Nanobody design against a bacterial 4-hydroxybenzoyl-CoA thioesterase

The target is 4-hydroxybenzoyl-CoA thioesterase from bacteria: MTQPVPALEAVQKILDPVFPGLMGVRLLTLEPERVIAELVVRPDLCTVGGILHGGAYMAFADTLGAVGTLINMPQGKRTTTTDSSTKFISGARVNSAVTGESIALHRGRTTMVWQTTIRSAEGKLCAVVTQTQLILEA

The starting nanobody, numbered sequentially along its chain: EVQLVESGGGLVQPGRSLTLSCAASGFTLSNFILGWYRQAPGKQRELVAAILNGLTYYADSVKGRFTISRDNAKNSIYLQMNSLRPEDTALYYCAANLPGLDNTREYWGQGTQVTVSS

Predicted starting complex, target first:
């Protein structure tokens, strides 16, 4: 390793002990307007039919929108999800990986809106999630 | 001029405490992901503690003994190190990172040495 640890490692370490870590969310890109992560579709994240559970798509996307908000909001505030809407388009097979890309649609003083696109390793669109994060006084 | 400056390192006996300080000048720490890293001889730099908007991380080896904090009024972060052990001996760096595509959004101090020895 020849480079100092970037912001990505620190955020990953903050997430690892809690639910995103339990799911296995691995952050790949952290930018003010764009968060990318990967999720391995383990058997215990699947339906009985061997595809990624709908709830797992939702939780994966929620993580990305929350992370995007945390890295943008002023210190001393807190955030919560008030809305999330998911379009489930295709399954992702057990033991594959999916990539989520969350793009900021709005970064306001009191709300931020994120759209997360989840794709298979082959680039197939699996889900689209739009979520609103409310920014609150601590 | 943008700088992070660590202080508070030194030679201490096992079981004692030290407080490391890191003062920022030329920029405000607001909105940065703040951390303390350490590098022991022959080892890779490791993240010891981090803080983002009140959310904290501690490495397993220091959990319960070390506490990270920030003081925005003093534009500083701190690492309280209690119950120090010889394996805590390292060069300690503070860091402030703002997410982005390049390294213009990260700042590192020069490091302060902590040596824990009888």

All structures here are computed models, and every binding outcome is a prediction drawn from them rather than a measurement.

Round 1 makes the swap N53G in CDR2, which is predicted to weaken binding. The asparagine hydrogen-bonds to the backbone of target L70 and G76 and rests against M73, whereas glycine only grazes target Q75. This stretch of exposed backbone probably needs a polar side chain as a partner. The starting design remains the current lead.

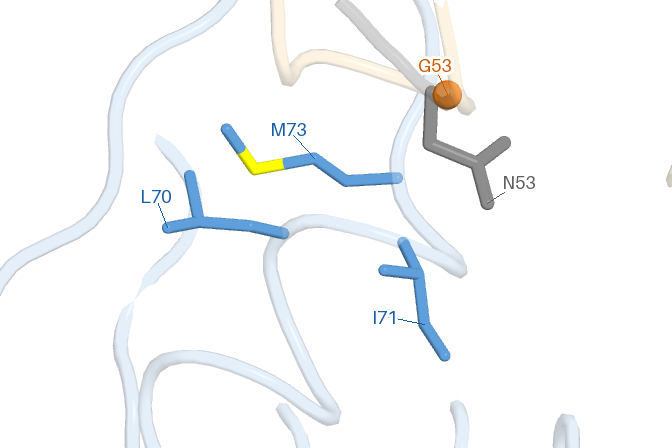
N53G near target L70, I71 and M73, with the old binder laid onto the new pose (old side chain gray, new orange, target residues blue). Throughout, dashed lines are the polar contacts of just the one model drawn; only those that persist from model to model count as bonds in the text.

Round 2 tries N97L in CDR3, and predicted binding is improved. Asparagine contacts target A7, while leucine covers both P6 and A7, and binder E106 also gains contact with that proline. A hydrophobic side chain seems to suit these small, nonpolar helix residues better than an amide does. N97L is carried forward.

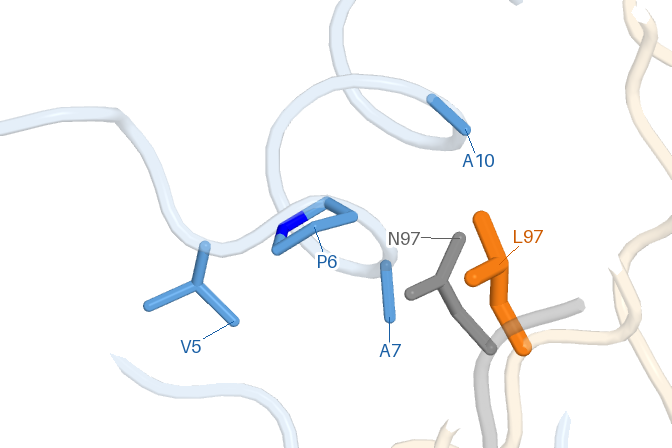
N97L beside target V5, P6, A7 and A10.

Round 3 pairs Y57L in CDR2 with L97Y in CDR3, a combination strongly disfavored by the calculation. In the current lead, Y57 lies against target K13 and I14, and L97 against target P6 and A7. The variant cannot be placed reliably, so its contacts are unknown. Losing one ring, adding the other or both could be responsible, and neither swap is kept.

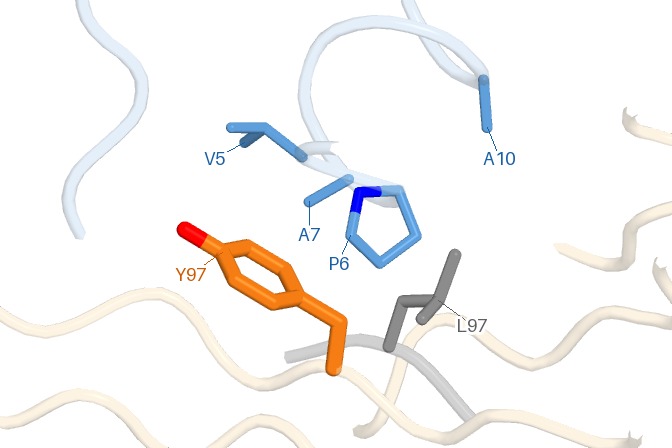
L97Y with target V5, P6, A7 and A10.

In round 4, P99Y in CDR3 is predicted to destabilize the complex. Proline sits against target L30 and I71. Tyrosine keeps L30 and reaches A7 but gives up I71, and binder L101 loses contact with target E31. The compact, rigid proline may shape the loop to fit this hydrophobic patch. P99 stays.

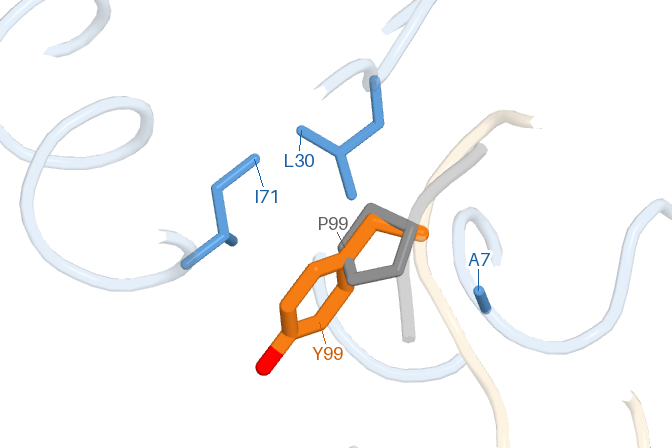
P99Y among target A7, L30 and I71.

Round 5 combines L97D and P99L in CDR3, and predicted binding is reduced. Aspartate hydrogen-bonds to the backbone of target A7 but loses P6, while leucine contacts target A7, P32 and I71 without L30. Binder Y37 and N53 gain hydrogen bonds, but I33 and L101 part from target V11 and E31, respectively. The added polar contacts apparently do not make up for the altered packing, and the pair is dropped.

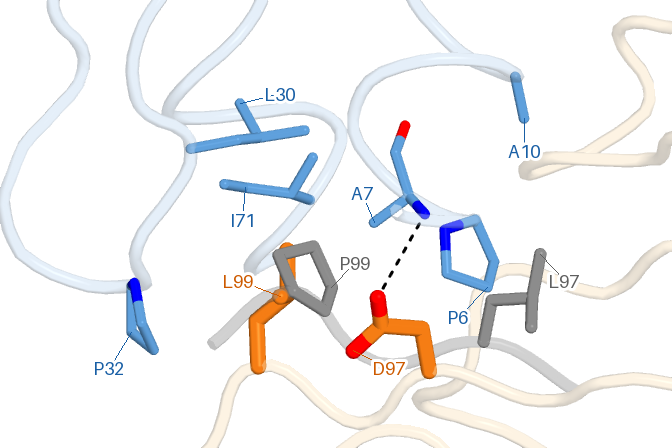
P99L and L97D with target P6, A7, A10, L30, P32 and I71.

Round 6 introduces L29I in CDR1 and L101P in CDR3, which together are predicted to strengthen binding. The contacts do not explain why: binder position 29 loses a faint touch on target Q75, position 101 still meets target E31, and binder I33 loses target V11. Proline may stiffen CDR3 usefully, but neither swap is tested alone. Both enter the current lead.

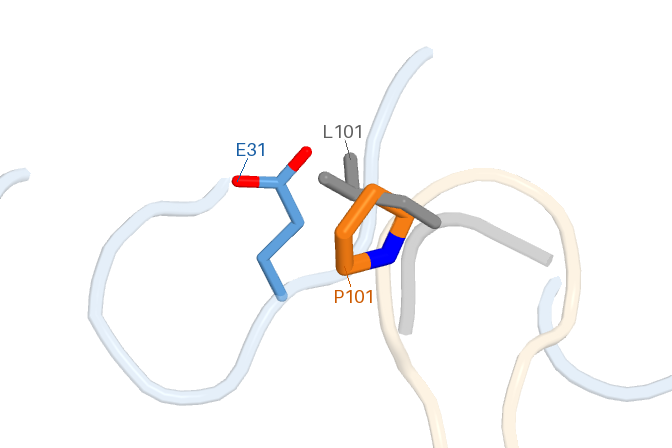
L101P next to target E31.

Round 7 changes CDR3 with T104D and R105I, and the pair is favored by the calculation. Neither old residue has a lasting contact. D104 now skims target V5, A7 and L30, while I105 stays unengaged. Binder P101 gains target P32, and binder N53 loses its bond to the backbone of target L70. The benefit may be indirect, through loop shape. Both swaps are kept.

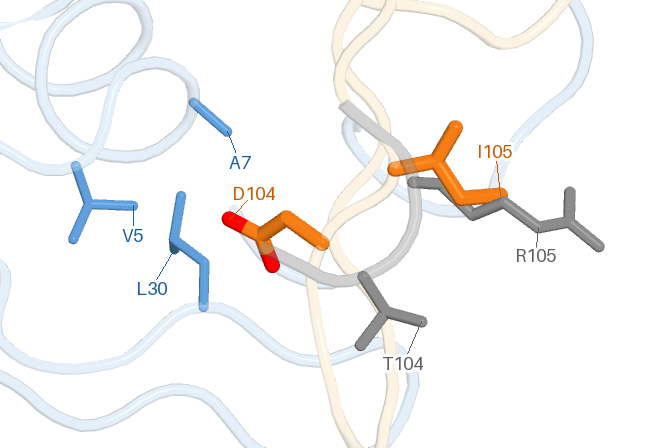
T104D and R105I with target V5, A7 and L30.

Round 8 tests E106M in CDR3, which is predicted to weaken binding greatly. Glutamate leans on target P6, and the methionine variant has no dependable bound arrangement. Methionine could in principle cover a proline too, so the carboxylate may matter for another reason, perhaps loop conformation. E106 is retained.

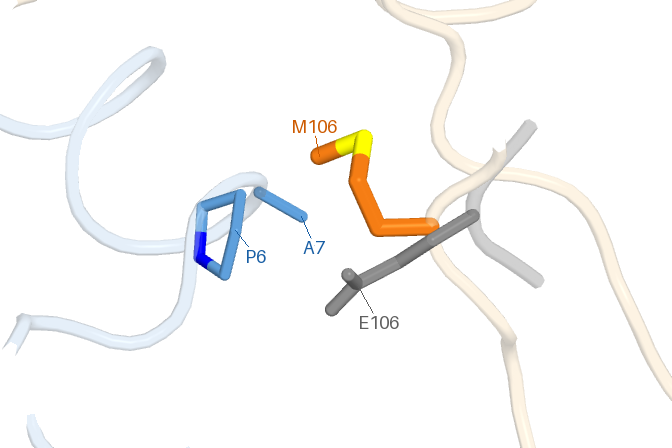
E106M near target P6 and A7, with the variant laid onto the earlier design's pose.

In round 9, N31G in CDR1 and L98P in CDR3 leave predicted binding sharply reduced. Binder position 31 is marginal before and after, staying near target Q75, and position 98 goes from no lasting contact to brushing target A7. Despite some gains elsewhere, binder P99 loses target A7 and P101 loses target P32. Glycine and proline both alter backbone preferences, so the loops may be distorted. The current lead stands.

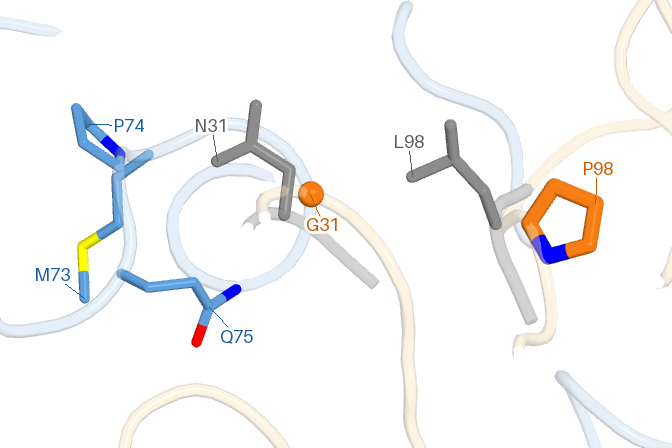
N31G and L98P with target M73, P74 and Q75.

Round 10 joins N53P in CDR2 to L97F in CDR3 and is predicted to destabilize the complex severely. In the current lead, N53 hydrogen-bonds with target Q75, G76 and K77, and L97 covers target P6 and A7. No trustworthy placement emerges for the variant. Proline has neither a backbone NH nor a side-chain amide, and phenylalanine may be too bulky, but their effects cannot be separated. Both are discarded.

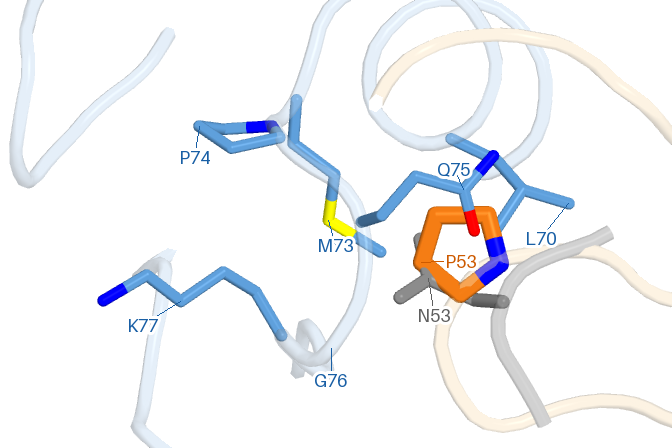
N53P beside target L70, M73, P74, Q75, G76 and K77.

Round 11 brings N31S in CDR1 and Y57R in CDR2, which the calculation heavily disfavors. N31 only skirts target M73, P74 and Q75, whereas Y57 lies on target K13 and I14. The variant's position is too uncertain to read contacts from. Arginine beside a lysine could be repelled, although the serine may also contribute. Neither swap is adopted.

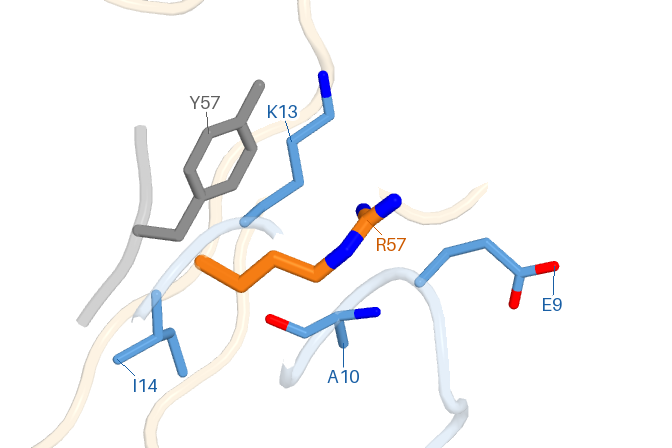
Y57R with target E9, A10, K13 and I14.

With S30L in CDR1, round 12 leaves predicted binding essentially unchanged. Serine's backbone hydrogen bond to target Q75 gives way to leucine resting against the same residue, apparently an even trade. The current lead keeps S30.

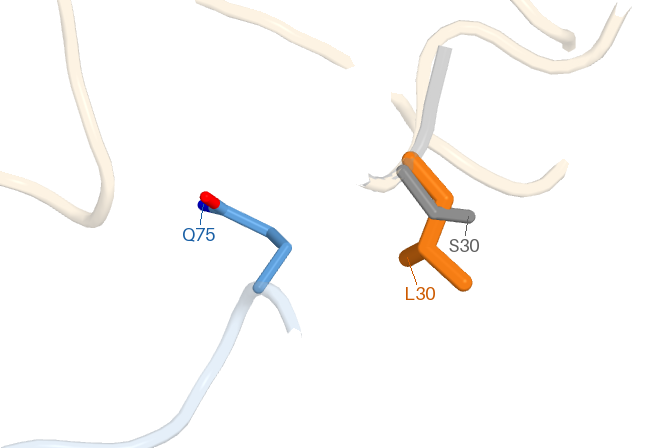
S30L next to target Q75.

Round 13 applies Y57S in CDR2 and P99N in CDR3, and predicted binding is greatly reduced. Serine still reaches target K13 and I14, though it offers much less surface than tyrosine. Asparagine holds none of proline's contacts with target A7, L30 and I71, and binder P101 loses target P32. Small polar residues seem poorly matched to these surfaces, and the pair is set aside.

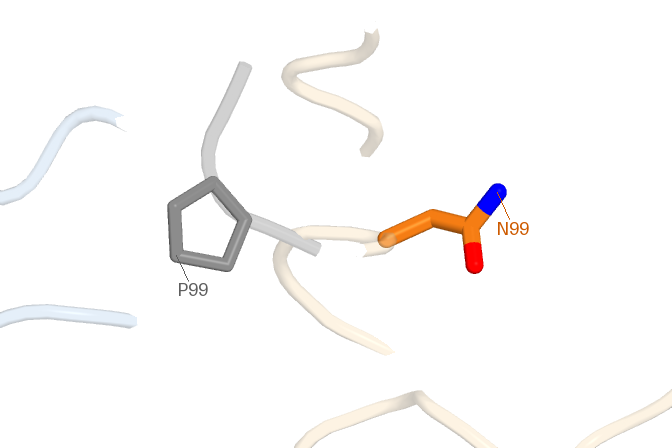
P99N, with the old binder laid onto the new pose and no target residue close enough to draw.

Round 14 makes A50L in CDR2 and P99M in CDR3, together predicted to weaken binding substantially. Leucine presses on target A10, which alanine scarcely reaches, and methionine retains target A7, L30 and I71. The losses lie elsewhere: binder L47 shifts from target A10 to K13, P101 loses target P32, and W108 loses target P6. The larger side chains may displace their neighbors. Neither is kept.

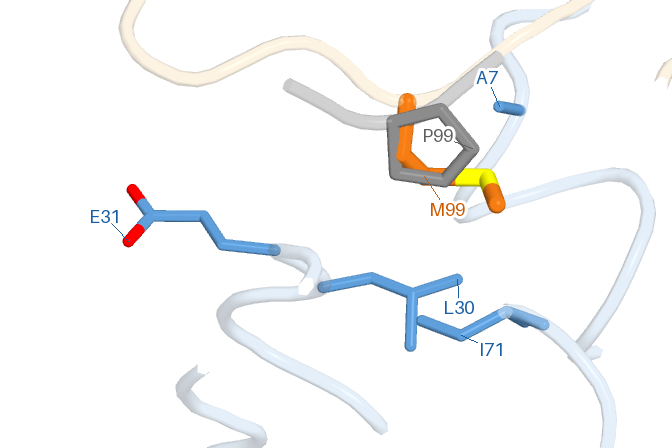
P99M among target A7, L30, E31 and I71.

In round 15, S30D in CDR1 and L98R in CDR3 leave predicted binding about the same. Binder position 30 exchanges its backbone hydrogen bond to target Q75 for a glancing contact, and position 98 engages the target in neither form. Both sites appear to tolerate charge, at least together. The current lead is unchanged.

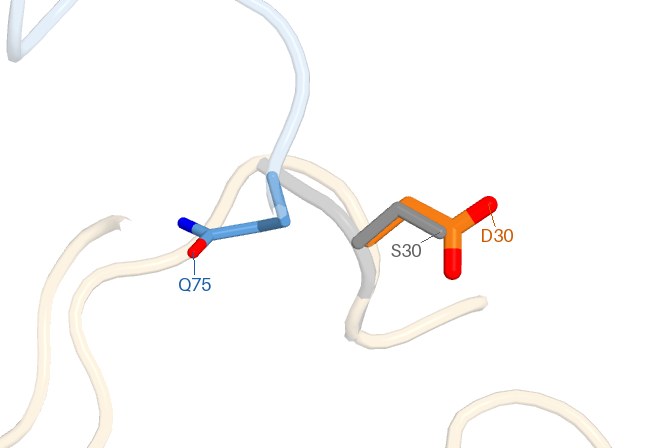
S30D beside target Q75.

Round 16 tries T56Q in CDR2 with D104Q in CDR3, and the pair is predicted to destabilize the complex. Either residue at binder position 56 just grazes target I14. Q104 keeps a faint contact with target V5 but not A7 or L30, and binder P101 slips from target P32 to E31. This suggests, without isolating it, a role for D104 in positioning CDR3. Both swaps are dropped.

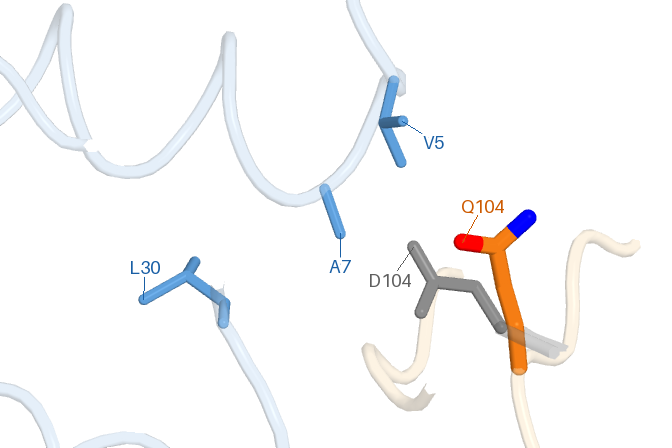
D104Q with target V5, A7 and L30.

The best design overall comes from round 7 and carries L29I, N97L, L101P, T104D and R105I. Its predicted binding is greatly improved over the start, and its interface is modeled with confidence.

Its sequence is: EVQLVESGGGLVQPGRSLTLSCAASGFTISNFILGWYRQAPGKQRELVAAILNGLTYYADSVKGRFTISRDNAKNSIYLQMNSLRPEDTALYYCAALLPGPDNDIEYWGQGTQVTVSS

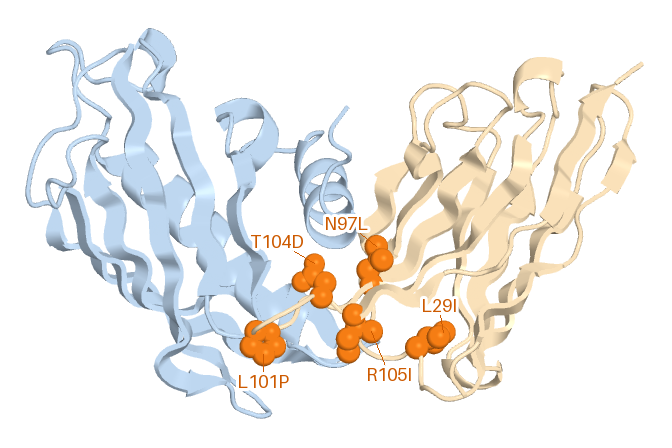
The whole final complex, with the target pale blue, the binder pale orange and side chains that differ from the start as orange spheres.

Against this target, the predictions favor modestly sized nonpolar CDR3 side chains: leucine at 97 on target P6 and A7, and proline at 99 on target A7, L30 and I71. Binder E106 is preferred over methionine and, with framework W108, also covers target P6. Binder P101, on target P32, and D104 belong to the favored loop, though each arrives with a second swap.

In CDR2, the predictions favor asparagine at 53 to hydrogen-bond with target Q75 through K77, while framework R70 also holds Q75. Binder L55 and Y57 supply hydrophobic and aromatic surface around target I14. Every replacement of Y57 fares poorly, although always in a pair.

Binder position 30 is tolerant, and 98 accepts arginine in the pair tested. The calculations argue against removing the amide at 53 or replacing P99 and, less certainly because the swaps are paired, against aromatic or acidic residues at 97, proline at 98 and extra bulk at 50.